Researcher: The target is a DUF4258 domain-containing protein from Methanocella, and the binder is a nanobody.

Target sequence: MADFHRYPIKLSGHAAERLGERFKLYDEDEIRHYIKNAEVVDPFGKEGSIGILQCRFGDRKLRFVCKISEKVLVVITVEEY

Starting nanobody: QVQLQESGGGLVQAGGSLRLSCAASGYTGIIYTMGWYRQAPGKEREFVAAIRIVGRTKYADSVKGRFTISRDNAKNTVYLQMNSLKPEDTAVYYCAARLLDNGDIKYWGQGTQVTVSS

This is the structural model for those sequences.
């Protein structure tokens, strides 16, 4: 299990835009809080492979499509599940 | 450029089952949506099922409850489990992929024949 909780979190421009436009989440510290407390629903494999994290957002579920690259958790996009 | 290769088609008796697979190759980025369409002789290609990278699925009404789509993100492979097959399911089944989160571009496989005999 990758220890992504210690990695800095980088939002892609696309992910940040989608979080703001669709979910009204603009505060990066709040976003990082959701990500750090998210459950792993598709584990990260080797360097650069995709993992999927899920959190609750009110009565909705958000899934973050992420990868770990050079000890950074890169959030590529987010979708409601 | 992504290439899609279907497998698992064949001849099966009504009520039987088949499992289709589609593996994507030649692309190292993200495939946001993978899915299946089908085309029977003399008919237009119709949607069957799709699955997003996050796991959300969509099915045509005609296959709900009988077909199950799944994907393995590590292998860039999508599966269609087809149960309770009917002669009306006879068609060429095409794998489809969308490489953009919100783009309209689809890539297609060459198709695999599914024939359901009564």
């Amino acid at each position: 299990m990758a220890d992504f909780h210690r990695y800095p979190i980088k939002l892609s421009g696309h992910a940040a835009e989608r979080l703001g436009e669709r979910f009204k989440l603009y505060d990066e510290d709040e976003i990082r809080h959701y990500i750090k407390n998210a459950e792993v629903v598709d584990p990260f494999g080797k360097e650069g492979s995709i993992g999927i994290l899920q959190c609750r957002f009110g009565d909705r579920k958000l899934r973050f499509v992420c990868k770990i690259s050079e000890k950074v958790l890169v959030v590529i996009t987010v979708e409601e599940y | 450029q992504v290439q899609l290769q279907e497998s698992g088609g064949g001849l099966v008796q009504a009520g039987g089952s088949l499992r289709l697979s589609c593996a994507a190759s030649g692309y190292t980025g993200i495939i946001y949506t993978m899915g299946w369409y089908r085309q029977a002789p003399g008919k237009e290609r119709e949607f069957v099922a799709a699955i997003r990278i996050v796991g959300r699925t969509k099915y045509a009404d005609s296959v709900k409850g009988r077909f199950t789509i799944s994907r393995d993100n590590a292998k860039n492979t999508v599966y269609l489990q087809m149960n309770s097959l009917k002669p009306e399911d006879t068609a060429v089944y095409y794998c489809a992929a969308r490489l953009l989160d919100n783009g309209d571009i689809k890539y297609w496989g060459q198709g695999t024949q599914v024939t359901v005999s009564s």

Where is the site?

Modeller: It lies mostly on target strands, at V41, D42, I52, R63, V65, I76, T77, E79 and E80, with H14 in a helix and I50 and Y81 in loops. Numbering runs sequentially along each chain, without an antibody scheme. All structures and rankings here are predictions, with no experiment behind them.

Researcher: What happens with V54I and G55Y in the binder's CDR2?

Modeller: V54 makes a backbone hydrogen bond to target R63 and rests against R63 and E79, while G55 only grazes R63 and Y81. The design ranks far higher than the start and becomes the current lead. I54 keeps valine's contacts and adds target Y81; Y55 lies against target V41 and D42 and hydrogen-bonds to D42. Elsewhere, binder Y32 gains contact with target E79, and binder D101 loses its salt bridge to target R18. The added surface probably helps, though this design cannot separate the two changes.

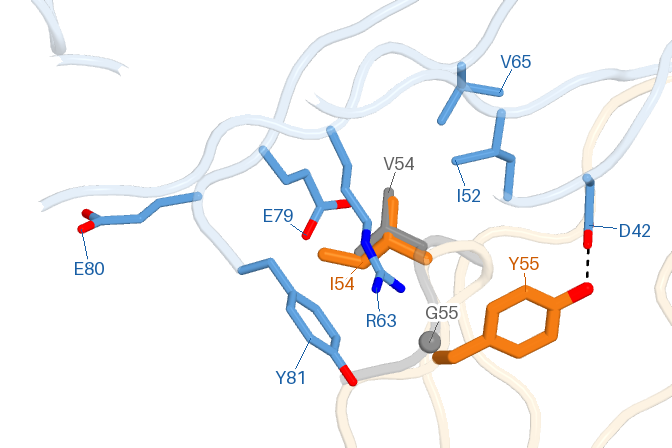
V54I and G55Y near target D42, R63, E79 and Y81, with old side chains gray, new ones orange and target residues blue. Throughout, dashed lines are the polar contacts of just the one model drawn; the description keeps to bonds found in a majority of the models.

Researcher: And L100F in CDR3?

Modeller: L100 only brushes target H14 and I76. With phenylalanine the design ranks higher, so the change is carried forward. F100 itself finds no steady contact, but binder D101 gains hydrogen bonds to target H14 and T77 and a salt bridge to R18, while binder Y32 loses hold of target E79. The benefit may be indirect, through how the loop settles.

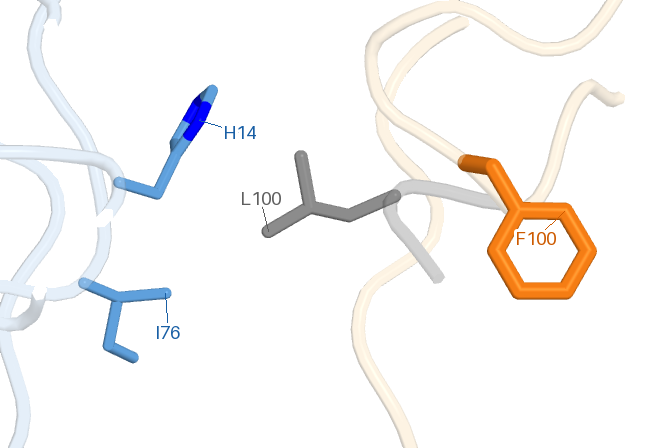
L100F beside target H14 and I76.

Researcher: What about Y55Q with R56W?

Modeller: Y55 covers target V41 and D42; R56 hydrogen-bonds to the backbone of target E80 and leans on Y81. This pair ranks far lower than the current lead. No reliable pose emerges, so there are no new contacts to interpret. Losing the tyrosine ring, arginine's hydrogen bond, or both could be responsible.

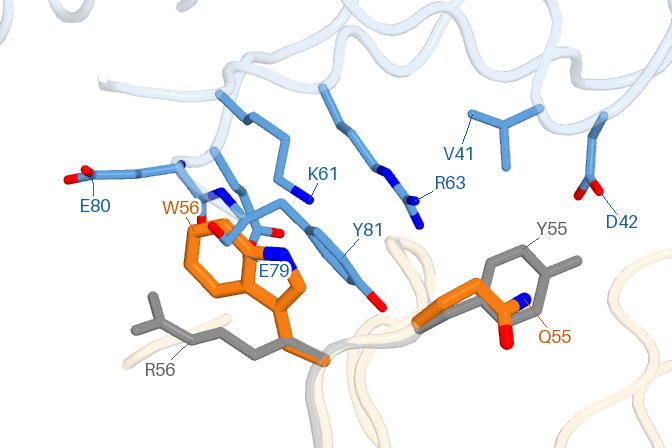
Y55Q and R56W superimposed on the earlier pose, near target V41, D42, E80 and Y81.

Researcher: How do I30L and I54D fare together?

Modeller: I30, in CDR1, sits against target I50 and I76, and I54 against target R63, E79 and Y81. The design ranks far lower and cannot be placed with confidence. Aspartate would put a negative charge near target E79 and remove nonpolar surface, a plausible cause, although I30L may contribute.

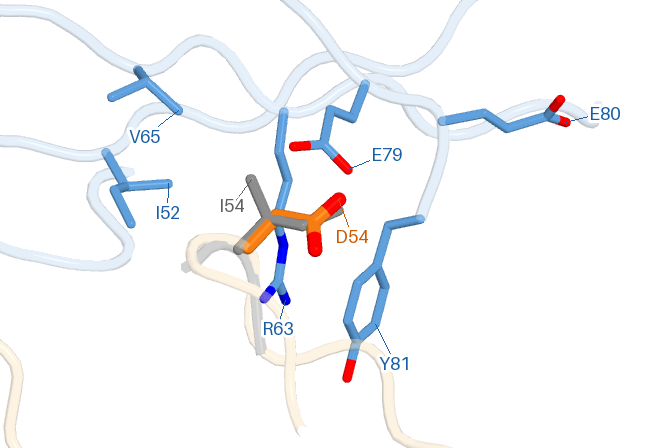
I54D overlaid on the earlier pose, near target R63, E79 and Y81.

Researcher: What does I54V do alone?

Modeller: I54 has its backbone bond to target R63 and touches R63, E79 and Y81. Restoring valine leaves the ranking about level, and the current lead keeps isoleucine. V54 loses only the Y81 contact, which therefore seems dispensable. That suggests G55Y supplies most of the gain when paired with V54I.

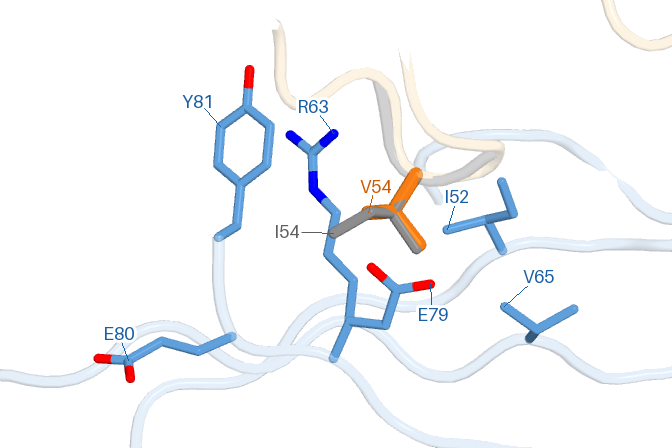
I54V among target R63, E79 and Y81.

Researcher: And I30L with I53L?

Modeller: I30 meets target I50 and I76, and I53, in CDR2, meets target V65. The double leucine design ranks lower. Both leucines reach the same partners, so the contacts don't explain the drop. Isoleucine's branching near the backbone may fit this nonpolar patch better at one or both positions.

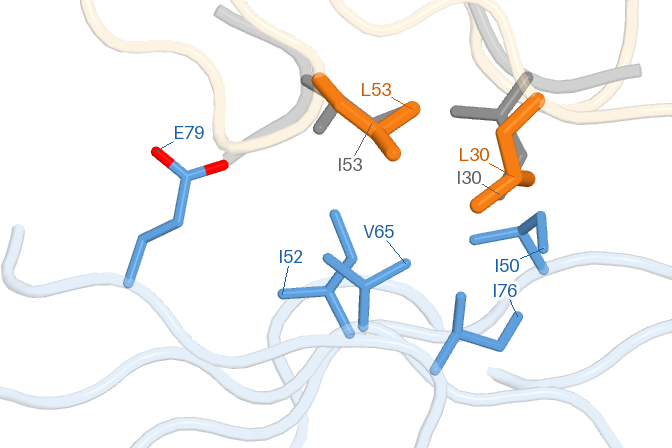
I30L and I53L with target I50, V65 and I76.

Researcher: What comes of D101W in CDR3?

Modeller: D101 hydrogen-bonds to target H14 and T77 and pairs with R18, though it sits near the like-charged E79. Tryptophan ranks lower. It rests on H14 and keeps a hydrogen bond there, but gives up the T77 bond and the salt bridge. In this lead, those polar links apparently outweigh any relief from charge repulsion.

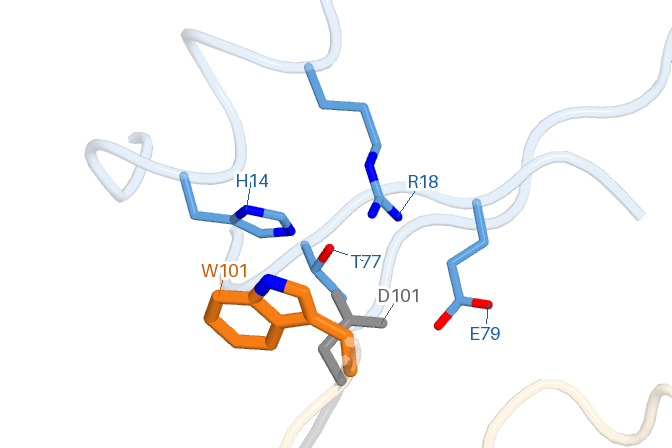
D101W near target H14, R18, T77 and E79.

Researcher: Suppose Y55G is combined with R56I?

Modeller: Y55 engages target V41 and D42, and R56 engages target E80 and Y81. The result ranks far lower, with no dependable pose. Glycine has no side chain to cover the surface, and isoleucine's cannot donate a hydrogen bond, so either loss might matter.

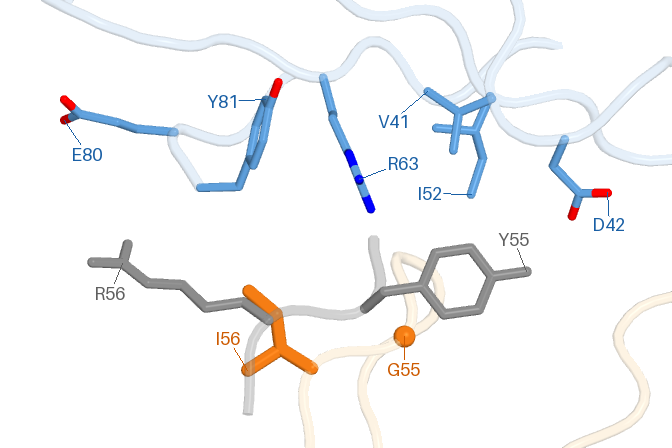
Y55G and R56I near target V41, D42, E80 and Y81.

Researcher: What about R56H by itself?

Modeller: R56 reaches the backbone of target E80 while lying against Y81. With histidine, the design ranks lower. H56 retains the Y81 contact but not the hydrogen bond, suggesting that arginine's long reach is useful here.

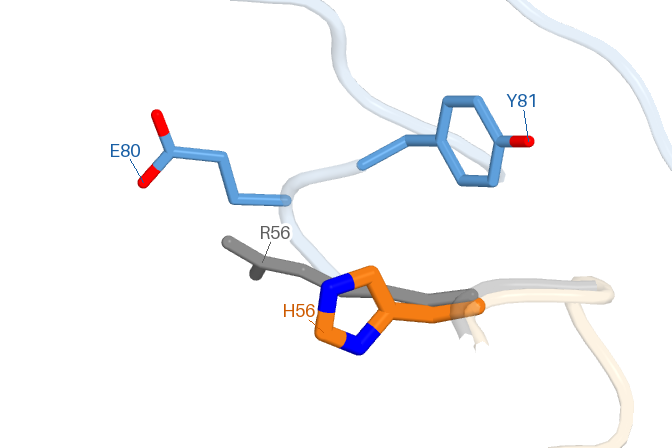
R56H beside target E80 and Y81.

Researcher: And I54L?

Modeller: I54 nestles among target R63, E79 and Y81. Leucine ranks far lower, and the binder has no trustworthy placement. Since valine is tolerated, being nonpolar is evidently not enough. The position probably wants branching at the beta carbon, which valine and isoleucine share and which could support the backbone bond to R63.

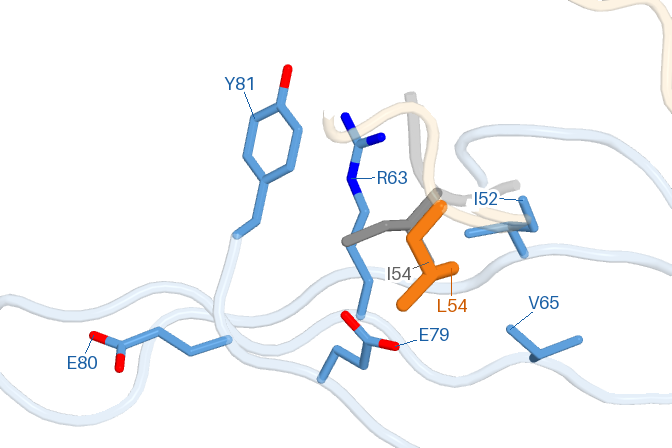
I54L placed on the earlier pose, near target R63, E79 and Y81.

Researcher: How does Y32L in CDR1 turn out?

Modeller: Y32 rests on target T77. This design ranks higher and becomes the current lead. L32 merely skims target E79, but binder F100 now settles against target H14, I76 and T77. Meanwhile, binder D101 loses its bonds to target H14, R18 and T77. The smaller residue likely makes room for the phenyl ring, whose packing appears to more than repay those losses.

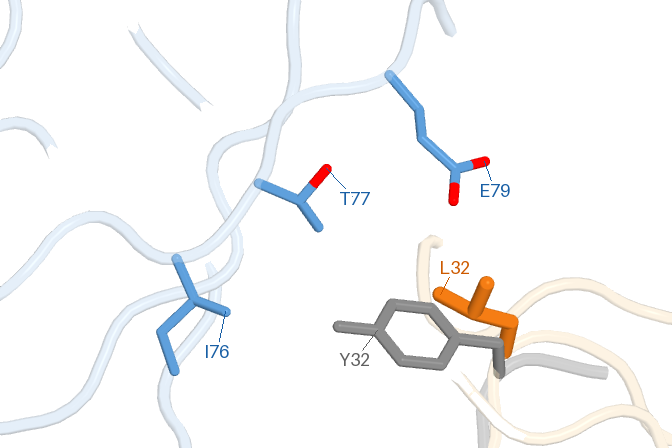
Y32L near target I76, T77 and E79.

Researcher: What happens with R52Y and F100Y?

Modeller: Binder R52, in CDR2, lies against target E79 and forms a salt bridge with it; F100 covers target H14, I76 and T77. Together the changes rank far lower than the current lead. Y52 has no stable partner, and Y100 keeps only I76. The lost charge pair and the reduced packing are both possible causes.

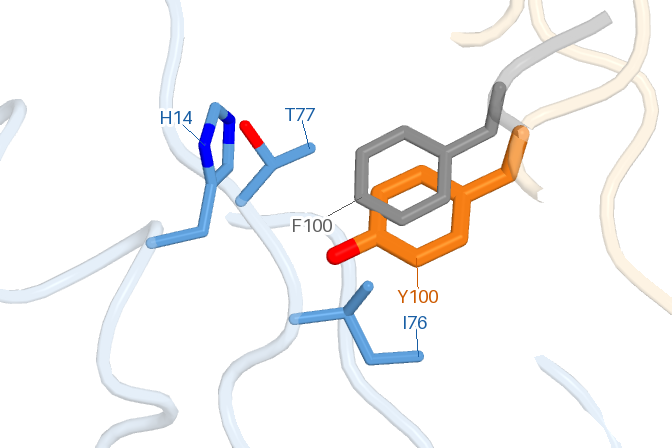
F100Y with target H14, I76 and T77.

Researcher: And R52I alone?

Modeller: That replaces the same arginine, paired with target E79. The design ranks far lower and yields no convincing pose. Neither isoleucine nor tyrosine can form the salt bridge, so a positive charge facing E79 is probably important.

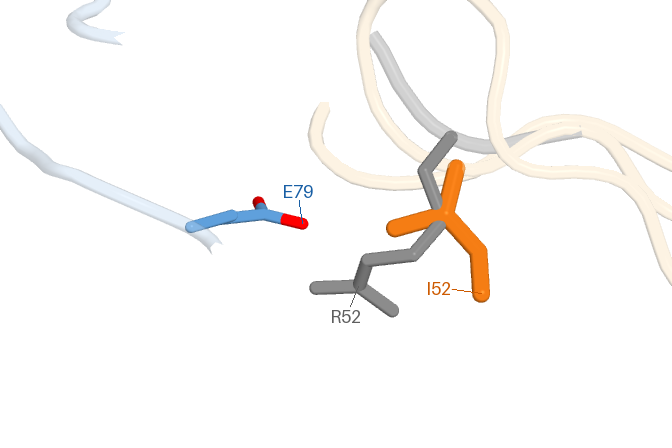
R52I superimposed on the earlier pose, beside target E79.

Researcher: What does Y55Q do on its own?

Modeller: Y55 spreads over target V41 and D42 and hydrogen-bonds to D42. Glutamine ranks far lower. Q55 makes only glancing contact with target D42, R63 and Y81. Binder I54 also loses target Y81, while binder R56 gains a bond to that residue's backbone. Glutamine can donate hydrogen bonds, but seemingly cannot stand in for a broad ring holding a hydroxyl in place.

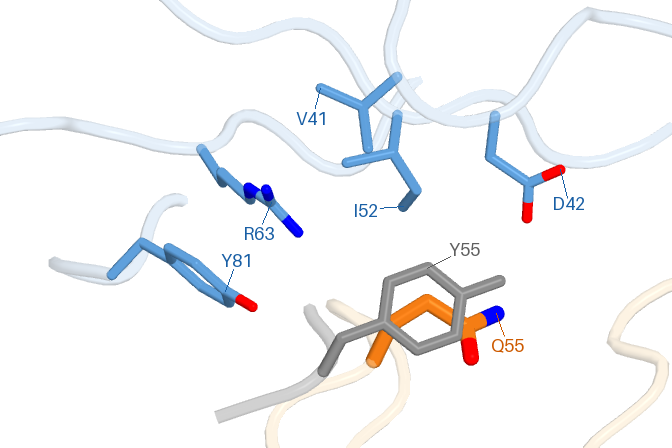
Y55Q among target V41, D42, R63 and Y81.

Researcher: How about I54K?

Modeller: I54 contacts target R63, E79 and Y81. Lysine ranks far lower, without a reliable pose. Although it might pair with E79, it would also approach the positive R63, and it lacks the beta branch. Aspartate, leucine and lysine all faring poorly points to a need for a compact, branched shape.

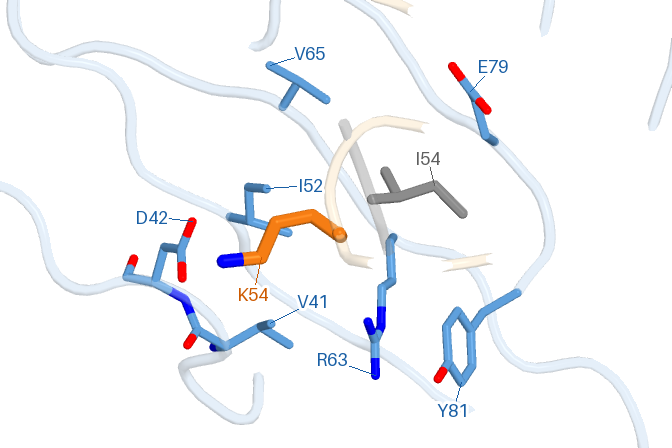
I54K overlaid on the earlier pose, near target R63, E79 and Y81.

Researcher: And Y55V?

Modeller: Y55 offers its ring to target V41 and D42, along with the hydrogen bond to D42. The valine design ranks far lower, and its placement is uncertain. Valine is presumably too short to cover that surface, and it has no hydroxyl.

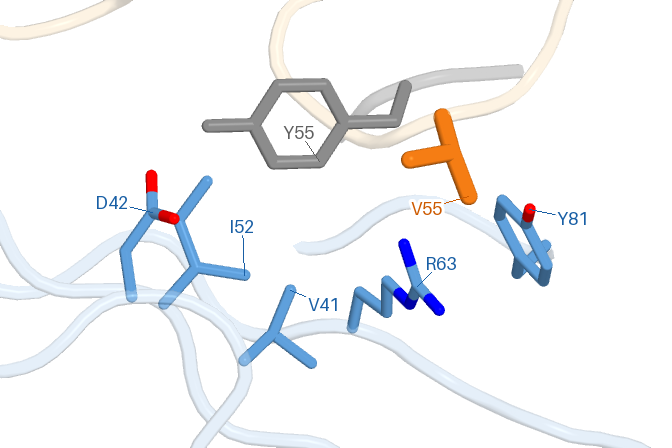
Y55V placed on the earlier pose, near target V41 and D42.

Researcher: Which design is best overall?

Modeller: The one carrying Y32L, V54I, G55Y and L100F. It ranks far higher than the start, with a confidently predicted interface.

Final sequence: QVQLQESGGGLVQAGGSLRLSCAASGYTGIILTMGWYRQAPGKEREFVAAIRIIYRTKYADSVKGRFTISRDNAKNTVYLQMNSLKPEDTAVYYCAARLFDNGDIKYWGQGTQVTVSS

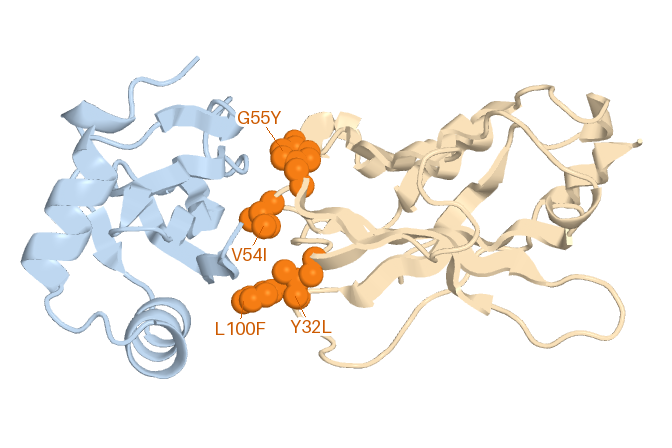
The whole final complex, with the target pale blue, the binder pale orange and side chains that differ from the start as orange spheres.

Researcher: So what does this target want from a binder?

Modeller: The predictions favor an interface built around CDR2: arginine at 52 for target E79, isoleucine or valine at 54 against target R63 and E79, tyrosine at 55 over target V41 and D42, and arginine at 56 reaching target E80 and Y81. Binder I30 and I53 cover the target's nonpolar I50, I76 and V65. Framework N73 also bonds to target D42, though its importance is untested. Phenylalanine at 100, with the smaller leucine at 32, covers target H14, I76 and T77.

They disfavor removing either arginine, putting leucine or a charge at 54, replacing Y55 with glutamine or valine, and switching both 30 and 53 to leucine. Aspartate is preferred to tryptophan at 101, at least while Y32 is present. Shape appears to count as much as chemical class, so even similar side chains should not be assumed interchangeable.